Scientist: The target is the PepSY domain-containing protein from Paracoccus yeei, possibly just one domain of it: MKRILLASTLIAFGAPAFADTDPTADQVAKIDEALAAMTCEVDADNIDVENDGSFDLDDVICADGQYDIKLNADFTEKERRKE
The starting binder is a minibinder: QRVTETAPLPRLSDLDKPRIFSFEFVERVDGRPRVRTVLLRWERDGDRLLARARAFVRDANSPTPTIARGDFTLVVGGRTETLPGGRATLTFPQ

Computed backbone of the complex, before any changes:
């Protein structure tokens, strides 16, 4: 006597291995506060997360002008270039 | 306490590229002075003026601003604007 249970579970479980360049909401909030300390702001759409966890910020608006800024993964400034 | 600051409109002809304006003003909250900074990034959008506004706040005794989290009122080109959470995108005709 043999019973075959065909569990047709179409659970397509994609492993979420993201090569994701978009920041999380927590990362955006922390970037916003780090920039606020410099009187700067960035549009969240202009934040790219790099493979090493650092951040590329494009078109950052500061009191003295517009910059491209790189942040380390701990949200400290790595470099900036005035546009 | 709401502090109203007046910012003029730029001319469309001056916006061949984005322009950034910043200004500070002091307000009193519960008897304590606070410095607010507002950034306005102006750009041209066809026949319209587009401004991205961001507000910051610091205690007068602190060198480090933080994001202004409450609503903030600003007068821009004679029009009263509210910056919910200290941020807004504003559009002006002409």
């Amino acid at each position: 006597m043999k019973r075959i249970l065909l569990a047709s579970t179409l659970i397509a479980f994609g492993a979420p291995a993201f090569a994701d360049t978009d920041p999380t909401a927590d990362q955006v909030a922390k970037i916003d506060e780090a920039l606020a300390a410099m009187t700067c702001e960035v549009d969240a759409d202009n934040i790219d997360v790099e493979n090493d966890g650092s951040f590329d910020l494009d078109d950052v608006i500061c009191a003295d002008g517009q910059y491209d800024i790189k942040l380390n993964a701990d949200f400290t400034e790595k470099e900036r270039r005035k546009e | 306490q709401r502090v109203t600051e007046t910012a003029p409109l730029p001319r469309l002809s001056d916006l061949d590229k984005p322009r950034i304006f910043s200004f500070e003003f002091v307000e009193r909250v519960d008897g304590r002075p606070r410095v607010r900074t507002v950034l306005l990034r102006w750009e041209r959008d066809g026949d319209r003026l587009l401004a991205r506004a961001r507000a910051f706040v610091r205690d007068a005794n602190s060198p480090t601003p933080t994001i202004a989290r409450g609503d903030f009122t600003l007068v821009v080109g004679g029009r009263t604007e509210t910056l919910p959470g200290g941020r807004a995108t504003l559009t002006f005709p002409q």
Every structure and every verdict on binding here is computed, and nothing has been measured.
The first change is Pro65Tyr, in a loop of the binder. Does it favour binding or disfavour it?

Colleague: It disfavours it, by a plain margin in the predictions, so the parent sequence keeps Pro65. In the parent sequence, Pro65 rests against the target's Ala37. Tyr65 leaves that alanine and lies against the target's Thr39 instead, while the binder's Thr37 loses its own contact with Thr39. Perhaps a compact, nonpolar proline simply suits a small alanine better than a bulky tyrosine does.

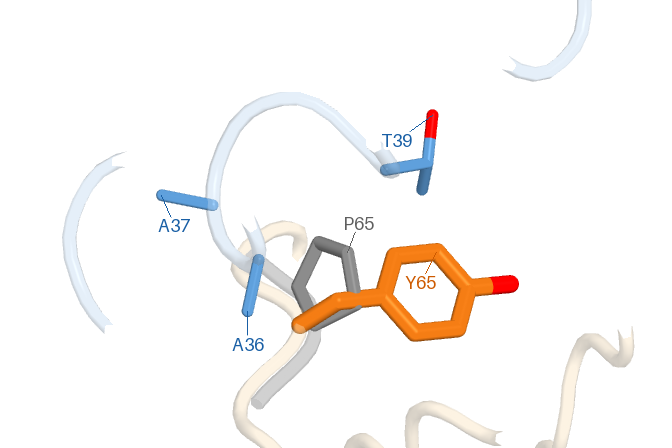
Close-up of Pro65Tyr, with the old side chain in gray, the new one in orange, and the target's Ala36, Ala37 and Thr39 in blue. Each close-up shows one of several predicted models, with close polar atoms joined by dashes; the description keeps to bonds found in a majority of the models.

Scientist: Next is Thr6Arg/Ile67Tyr. Position 6 is in the first strand and position 67 is in the same loop as Pro65. Weaker or stronger: the binder with both changes?

Colleague: Stronger, according to the predictions, and plainly so. Both changes carry forward into a new parent sequence. Residue 6 has no steady contact with the target before or after. Ile67 sits against the target's Asp32 and Ala36, whereas Tyr67 lies against Ala29, Asp32 and Glu33, hydrogen-bonds to Asp32, and makes a backbone hydrogen bond to Glu33. The binder also shifts on the target: Pro18 now reaches Ile61, and Ile20 trades Gly65 and Gln66 for Cys40 and Cys62. Ser22 lets go of Ala63. A likely reason is that tyrosine offers both an aromatic face and a polar group beside an acidic helix, where isoleucine offers only grease. Still, the two changes arrive together, so the gain can't be pinned on Tyr67 alone.

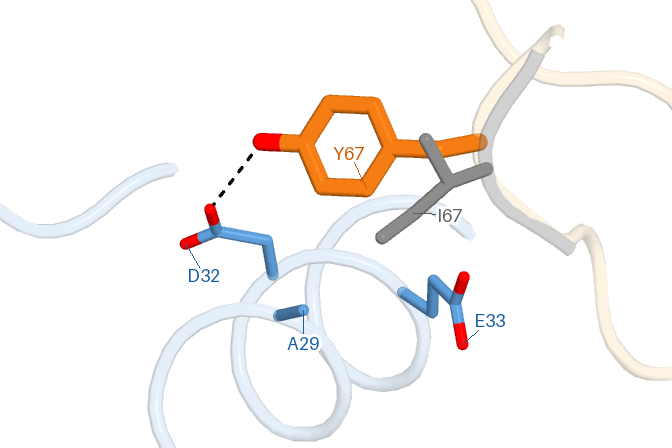
Close-up of Ile67Tyr, with the old binder laid onto the new pose and the target's Ala29, Asp32 and Glu33 drawn.

Scientist: Now Arg19Gln/Leu39Arg/Arg54Gln/Arg87Trp, spread over strands 2, 3, 4 and 7. Does this set undermine what the parent sequence already does well against the target?

Colleague: Yes, it undermines it badly, as far as the models can tell, and none of the four is kept. In the parent sequence, Leu39 lies against the target's Ala36, and Arg54 forms salt bridges with Asp32 and Glu41. Arg19 and Arg87 only graze Ile61 and Asp32. The variant has no reliably predicted placement, so its new contacts can't be read. One plausible factor is charge: glutamine at 54 cannot form a salt bridge with those two acids. The four changes are not separated, though, so the blame is shared.

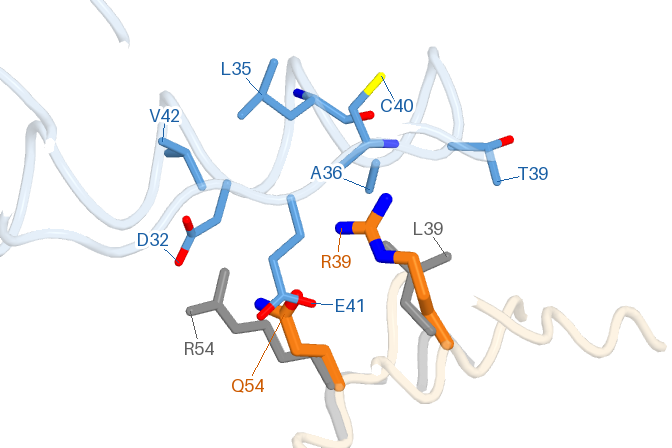
Close-up of Leu39Arg and Arg54Gln, with the variant laid onto the earlier design's pose and target residues including Asp32, Ala36 and Glu41 drawn.

Scientist: A single change in strand 2 follows, Ile20Leu. Is this variant a stronger binder than the parent sequence?

Colleague: Yes, stronger, by a plain predicted margin, and Leu20 joins the parent sequence. Ile20 touches the target's Cys40, Ile61, Cys62 and Ala63. Leu20 keeps the first three, gives up Ala63 and picks up Glu41. Nearby, the binder's Arg41 gains a salt bridge with Glu41. The two side chains are equally greasy and differ only in shape, so the inference is that leucine's shape fits this patch better, perhaps helped by the extra salt bridge.

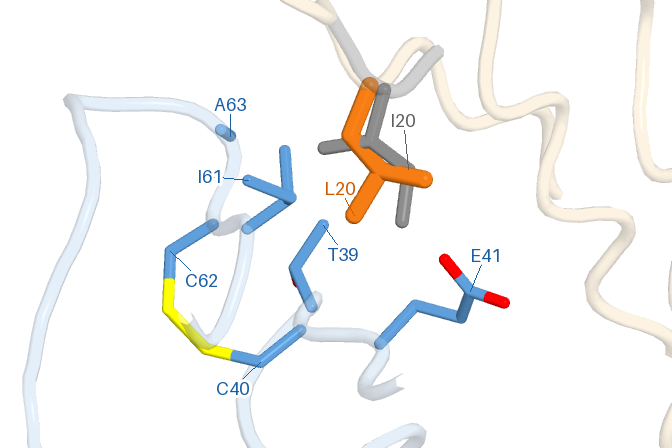
Close-up of Ile20Leu, with target residues including Cys40, Glu41, Ile61 and Cys62 drawn.

Scientist: Staying with that strand and the loop, the next set is Leu20Val/Ser22Arg/Pro65Ala/Ala68Leu. Does it favour binding or disfavour it?

Colleague: It disfavours it, with a large predicted drop, so the parent sequence stands. Val20 still meets Ile61 and adds Thr39, but loses Cys40, Glu41 and Cys62. Arg22 now lies along Thr39, which Ser22 only brushed. Pro65 had been resting on Ala36 and Ala37, and Ala65 holds neither. Leu68 merely skims Glu33, while Tyr67, itself unchanged, loses Ala29 and both its packing and its hydrogen bond with Asp32. Valine and alanine are smaller than the residues they replace, which may explain the lost coverage, but no single change can be held responsible.

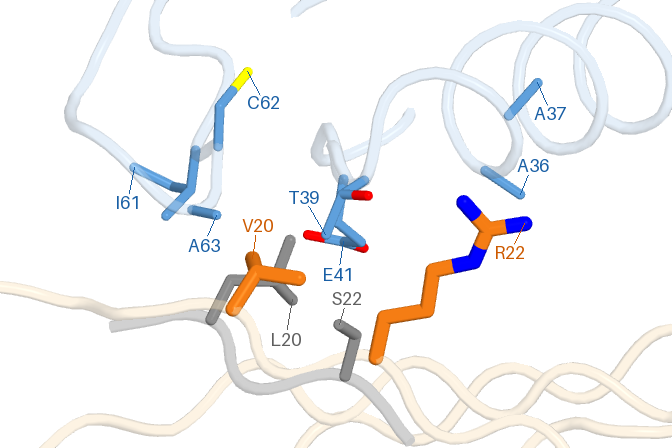
Close-up of Leu20Val and Ser22Arg, with target residues including Thr39, Glu41, Ile61 and Cys62 drawn.

Scientist: Then there is Arg41Trp/Arg52Met/Arg54Lys/Tyr67Asn, three arginines on strands 3 and 4 plus the loop tyrosine. Weaker or stronger?

Colleague: Weaker, plainly, in the predictions, and nothing is carried over. Arg41 bridges the target's Glu41, and Arg52 bridges Glu41 and Asp43. Trp41 touches Glu41 and Ile61 without a salt bridge, and Met52 has no steady contact at all. Lys54 keeps Arg54's salt bridges with Asp32 and Glu41. Asn67 holds the hydrogen bond to Asp32 but drops the rest of what Tyr67 does. The binder shifts too, and Leu20 loses Cys40 and Glu41. Losing two positive charges opposite acidic residues is a reasonable suspect, though the set doesn't isolate it.

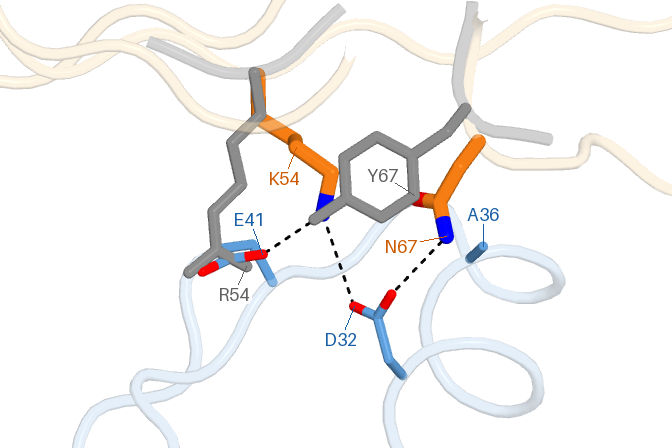
Close-up of Arg54Lys and Tyr67Asn, with the old binder laid onto the new pose and the target's Asp32, Ala36 and Glu41 drawn.

Scientist: Another set of four: Leu20Phe/Leu39Val/Arg41Tyr/Phe56Tyr, all on strands 2 to 4. Does it undermine what the parent sequence does well?

Colleague: Yes, severely, by the computed ranking, so all four positions stay as they were. The parent sequence has Leu20 on Cys40, Glu41, Ile61 and Cys62, Leu39 on Ala36, Arg41 bridging Glu41, and Phe56 against Asp32, Glu33 and Ala36. The variant's placement is too uncertain to say what replaces those contacts. Tyrosine at 41 carries no positive charge for Glu41, which may contribute, but four contact residues change at once and their effects can't be told apart.

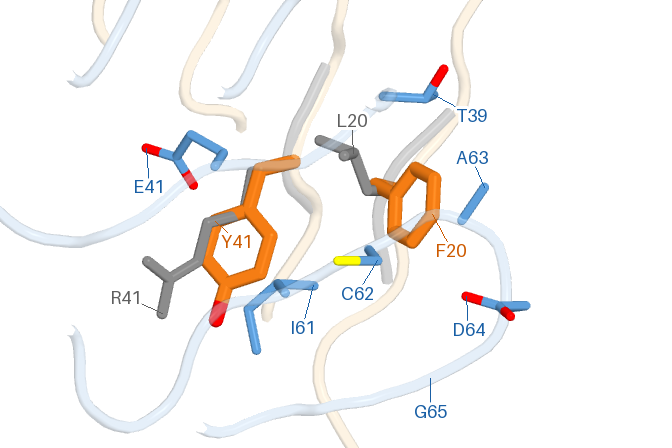
Close-up of Leu20Phe and Arg41Tyr, with the variant laid onto the earlier design's pose and target residues including Glu41, Ile61 and Cys62 drawn.

Scientist: Asp71Thr is a lone change in strand 5. Is that variant a stronger binder than the parent sequence?

Colleague: No, the two are predicted to be about equivalent, and the parent sequence keeps Asp71 for now. Neither Asp71 nor Thr71 has a steady contact with the target. The one difference is that Arg54 adds some packing against Asp32, on top of its salt bridge there. With residue 71 away from the interface, losing its charge seems to matter little.

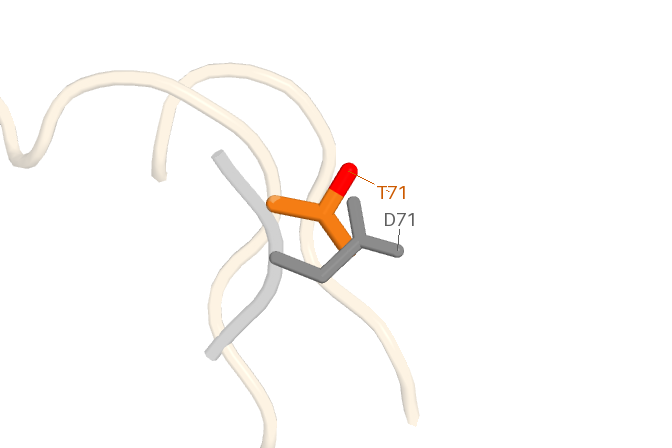
Close-up of Asp71Thr, with no target residue close enough to be drawn.

Scientist: Phe56Met/Tyr67Ser alters two residues that both face the target's Asp32 and Glu33. Does it favour binding or disfavour it?

Colleague: It disfavours it strongly, in the models, and both aromatics stay. Met56 keeps Glu33 and Ala36 but loses Asp32. Ser67 does no more than skim Glu33, so Tyr67's contacts with Ala29 and Asp32 are gone, along with both of its hydrogen bonds. Arg41 swaps its salt bridge from Glu41 to Asp43, and Arg54 adds packing on Asp32, but neither seems to compensate. Serine is probably too small to cover what tyrosine covers. How much Met56 adds to the damage is unclear.

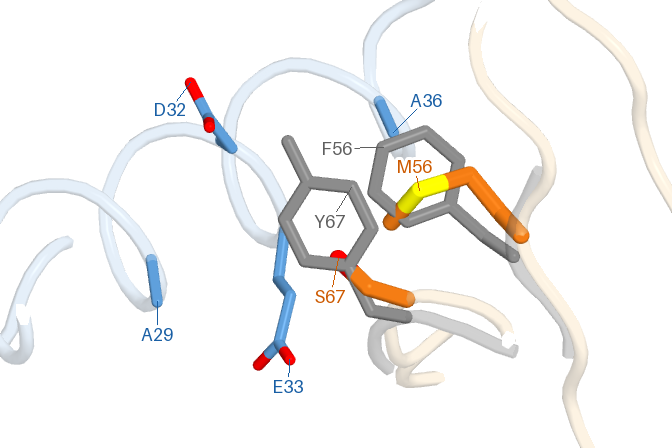
Close-up of Phe56Met and Tyr67Ser, with the target's Ala29, Asp32, Glu33 and Ala36 drawn.

Scientist: Next comes Phe21Trp/Thr66His/Ala68Asp/Asp71Thr, with Asp71Thr back in new company. Weaker or stronger?

Colleague: Stronger, by a plain predicted margin, and all four changes enter the parent sequence. Only residue 66, in the loop, has a steady contact with the target. Thr66 lies against Glu33, and His66 keeps that contact and adds a hydrogen bond to the same residue. Trp21, Asp68 and Thr71 make no steady contact, nor did the residues they replace. The added polar contact at Glu33 is a possible reason for the gain. Asp71Thr is neutral on its own in the earlier parent sequence, but the other three are never tested apart, so the credit stays open.

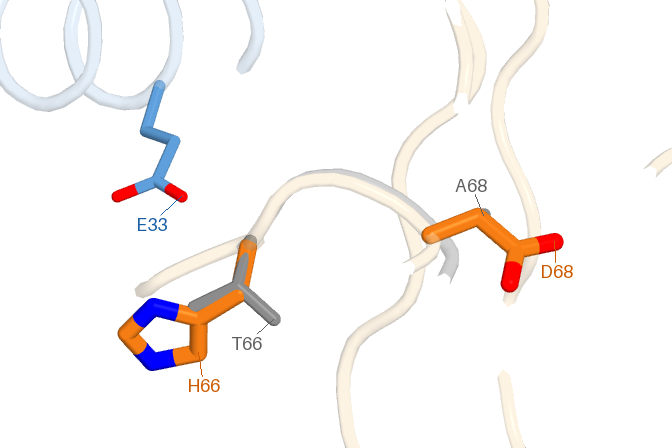
Close-up of Thr66His and Ala68Asp, with the target's Glu33 drawn.

Scientist: Ser13Asp puts a negative charge in a loop. Does it undermine what the parent sequence already does well?

Colleague: No, it keeps pace, with a predicted rank about the same. The parent sequence retains Ser13. Neither serine nor aspartate has a steady contact with the target here. The target's site is rich in acids, so a new negative charge could be unwelcome at the interface, but this position appears to be far enough away for it not to matter.

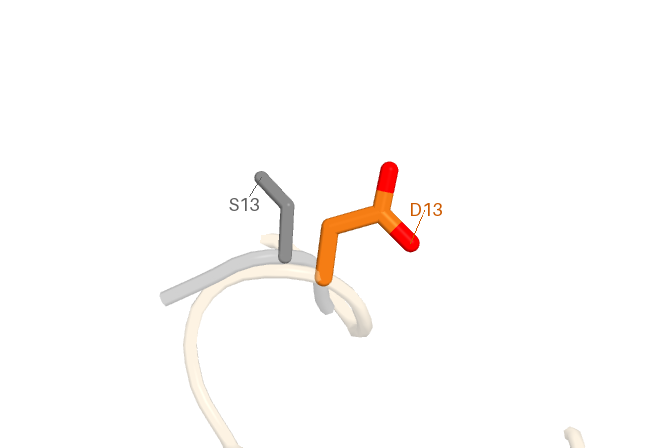
Close-up of Ser13Asp, with no target residue close enough to be drawn.

Scientist: Arg87Val/Ala88Ser falls in strand 7. Is the variant a stronger binder than the parent sequence?

Colleague: No, roughly equivalent by prediction, so neither change is adopted. In the starting binder, Arg87 bridges Asp32 and Glu41, but in the present parent sequence it has no steady contact, and neither does Ala88. That may be why removing the charge costs so little. His66 does lose its hydrogen bond to Glu33 in this variant, yet the ranking hardly moves, which suggests that this bond is not decisive.

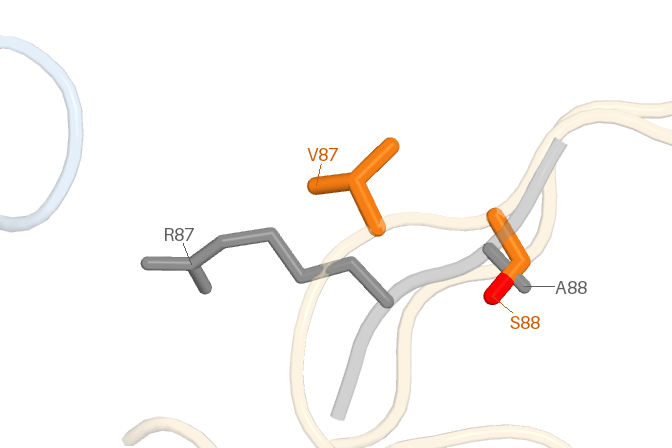
Close-up of Arg87Val and Ala88Ser, with no target residue close enough to be drawn.

Scientist: Arg87Val appears again, this time as Gly85Ala/Arg87Val. Does the pair favour binding or disfavour it?

Colleague: Neither, it seems; the predicted rank is about the same, and the parent sequence is unchanged. Residues 85 and 87 have no steady contact with the target in either version, and no other contact changes. This fits the picture of Arg87 as a residue the interface no longer relies on.

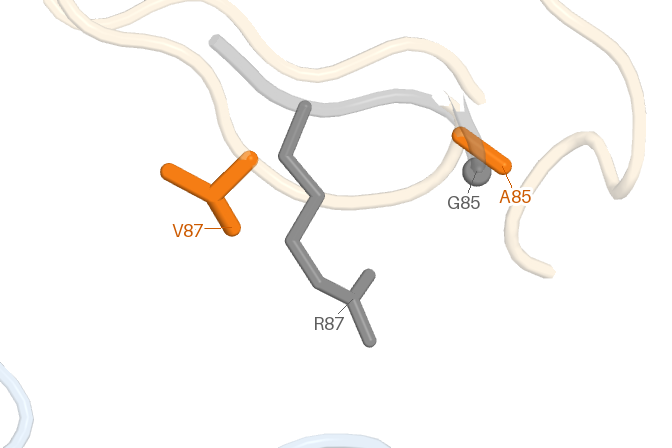
Close-up of Arg87Val and Gly85Ala, with no target residue close enough to be drawn.

Scientist: Back to the contact strands with Pro18Gly/Arg19Lys/Arg54Ala/Phe56Tyr. Weaker or stronger?

Colleague: Much weaker, according to the predictions, and the parent sequence holds. Gly18 loses Pro18's contact with Ile61, and Lys19 loses even the light touch Arg19 had there. Ala54 still lies against Glu41, but the salt bridges with Asp32 and Glu41 are gone. Tyr56 moves to Ala36, Thr39 and Cys40, and its side chain hydrogen-bonds to the backbone of Cys40 and Glu41. The binder shifts, and Leu20 loses Cys40, Glu41 and Cys62. Alanine's lack of charge at 54 is a sensible suspect, but it is one change among four.

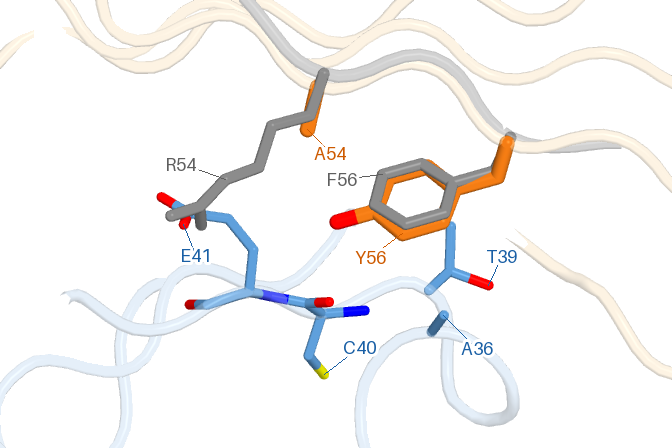
Close-up of Phe56Tyr and Arg54Ala, with the old binder laid onto the new pose and the target's Ala36, Thr39, Cys40 and Glu41 drawn.

Scientist: Ala88Ser now comes alone, without Arg87Val. Does it undermine what the parent sequence does well?

Colleague: Yes, plainly, by the predicted ranking, so Ala88 stays. The contacts don't explain it: neither alanine nor serine at 88 has a steady contact with the target, and nothing else at the interface changes. It is odder still because the same change alongside Arg87Val ranks level with the parent sequence. I'd leave the cause open.

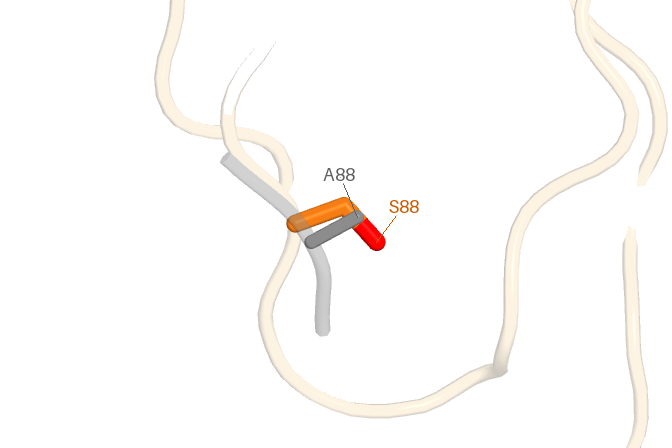
Close-up of Ala88Ser, with no target residue close enough to be drawn.

Scientist: Arg54Val tests that strand 4 arginine by itself. Is this variant a stronger binder than the parent sequence?

Colleague: No, it is predicted to be far weaker, and Arg54 is retained. Val54 still rests against Glu41, but it cannot form the salt bridges with Asp32 and Glu41. The binder shifts, Pro18 loses Ile61, and Leu20 loses Cys40 and Glu41, while Leu39 picks up Ile61 and Cys62. Because this is a single change, the drop belongs to position 54, and the missing positive charge is the likeliest reason.

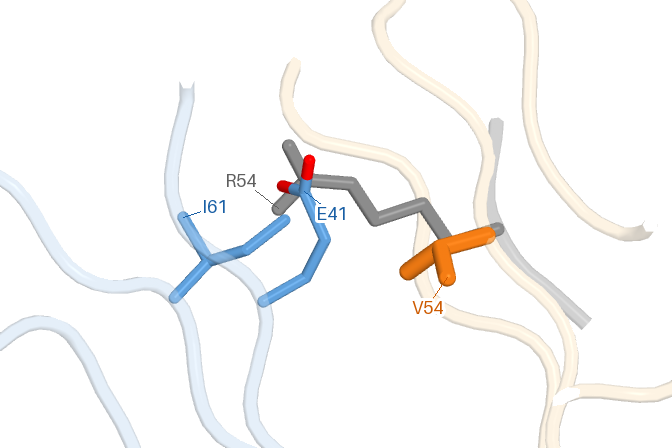
Close-up of Arg54Val, with the old binder laid onto the new pose and the target's Glu41 and Ile61 drawn.

Scientist: Tyr67Met isolates the loop tyrosine in the same way. Does it favour binding or disfavour it?

Colleague: It disfavours it, plainly though not drastically, in the predictions, so Tyr67 remains. Met67 keeps the backbone hydrogen bond to Glu33, which doesn't depend on the side chain. It loses the packing on Ala29, Asp32 and Glu33 and the hydrogen bond to Asp32, and His66 loses its hydrogen bond to Glu33. Methionine is nonpolar and has no ring, so it probably can't replace tyrosine's mix of aromatic and polar contacts.

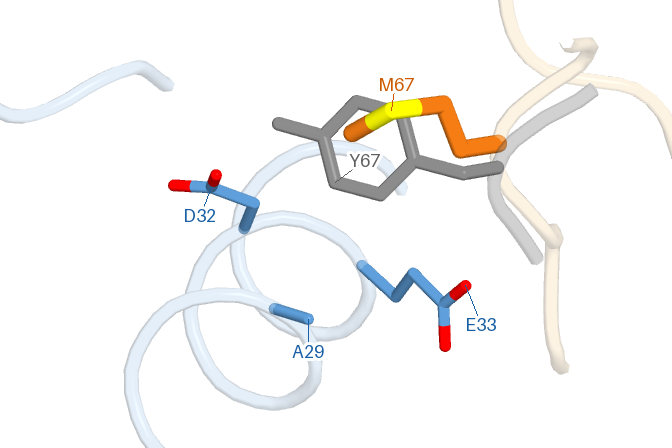
Close-up of Tyr67Met, with the target's Ala29, Asp32 and Glu33 drawn.

Scientist: Arg52Lys/Phe56His/Pro65Arg/Tyr67Arg brings more positive charge towards the acidic helix. Weaker or stronger?

Colleague: Far weaker, as the models rank it, and none of it is kept. The parent sequence has Arg52 bridging Glu41, Phe56 on Asp32, Glu33 and Ala36, Pro65 on Ala36 and Ala37, and Tyr67 on Ala29, Asp32 and Glu33. The variant's position on the target is not predicted reliably, so the replacement contacts are unknown. Lysine at least preserves the charge at 52. A charged arginine in place of proline beside two alanines looks like a poor match, but that is only one candidate among the four.

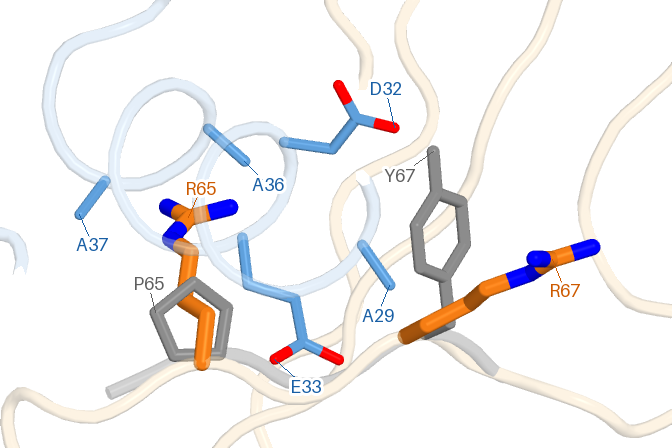
Close-up of Pro65Arg and Tyr67Arg, with the variant laid onto the earlier design's pose and the target's Ala29, Asp32, Glu33, Ala36 and Ala37 drawn.

Scientist: Last is Leu20Val/Pro65Met. Does this pair undermine what the parent sequence already does well?

Colleague: Yes, heavily, by prediction, so Leu20 and Pro65 both stay. Val20 meets Ile61 and Gly65 but loses Cys40, Glu41 and Cys62. Met65 has only glancing contact with Ala36, Ala37 and Thr39. The binder shifts again: Pro18 loses Ile61, Leu39 trades Ala36 for Ile61, and Arg41 no longer lies against Glu41. Ser22 and Thr37 gain Ala63 and Thr39, apparently without making up the difference. The shorter valine may reach too little of the patch, though Met65 shares the blame.

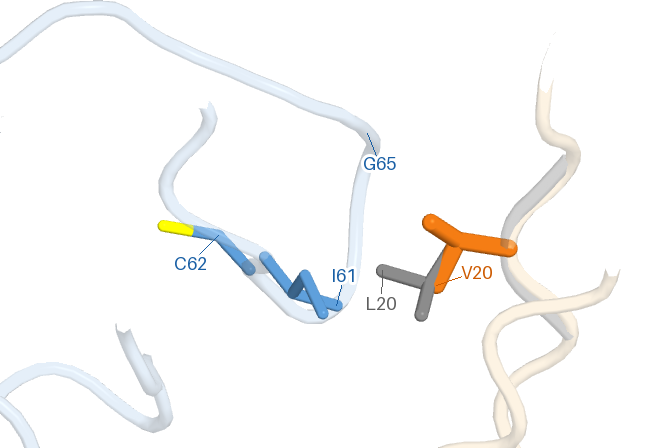
Close-up of Leu20Val, with the old binder laid onto the new pose and the target's Ile61, Cys62 and Gly65 drawn.

Scientist: So which sequence comes out on top?

Colleague: The parent sequence from the Phe21Trp/Thr66His/Ala68Asp/Asp71Thr step, which also carries Thr6Arg/Ile67Tyr and Ile20Leu. It is predicted to bind far better than the starting binder, and its modelled interface is confident.
The final sequence: QRVTERAPLPRLSDLDKPRLWSFEFVERVDGRPRVRTVLLRWERDGDRLLARARAFVRDANSPTPHYDRGTFTLVVGGRTETLPGGRATLTFPQ

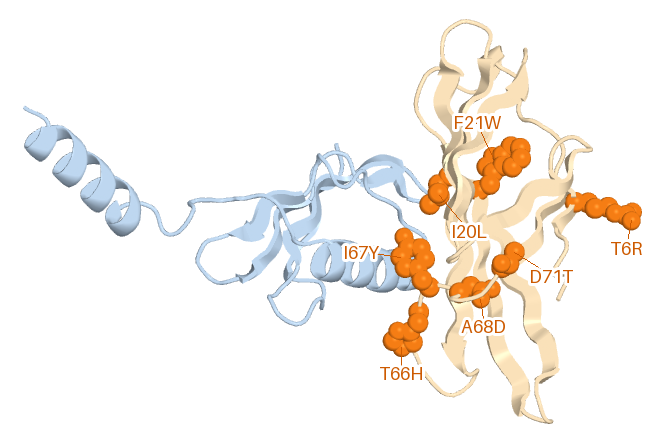
The whole final complex, with the target in pale blue, the binder in pale orange, and the side chains that differ from the start shown as orange spheres.

Scientist: What does this target want from a binder, then?

Colleague: The predictions favour positive charge facing the target's acids. Arg54, bridging Asp32 and Glu41, has the clearest case, since valine alone there costs a great deal. Arg41 and Arg52 also bridge Glu41, but they are only ever changed in groups, so their individual worth is less certain.

Around the charges, the predictions favour well-fitted nonpolar side chains. Leucine at 20 suits the patch of Cys40, Ile61 and Cys62: it outranks isoleucine directly, and valine and phenylalanine appear only in sets that do badly. Proline at 65 suits Ala36 and Ala37, with tyrosine worse by itself in the starting binder and alanine, arginine and methionine found only in losing combinations. Leu39 on Ala36, Phe56 beside the helix and Pro18 on Ile61 look worth keeping too, though no single change tests them.

At 67, the predictions favour tyrosine, which combines an aromatic ring with a hydrogen bond to Asp32. Methionine alone is worse there. His66 may help through Glu33, but that is unproven.

What to avoid is removing Arg54's charge, trimming Leu20 to valine, or replacing several contact residues at once. Away from the interface there is more freedom: Ser13Asp and Asp71Thr are each close to neutral alone, as is Arg87Val in both its pairings. Ala88Ser is the caution, because it ranks worse alone for no visible reason, so a lack of contact doesn't guarantee a harmless change.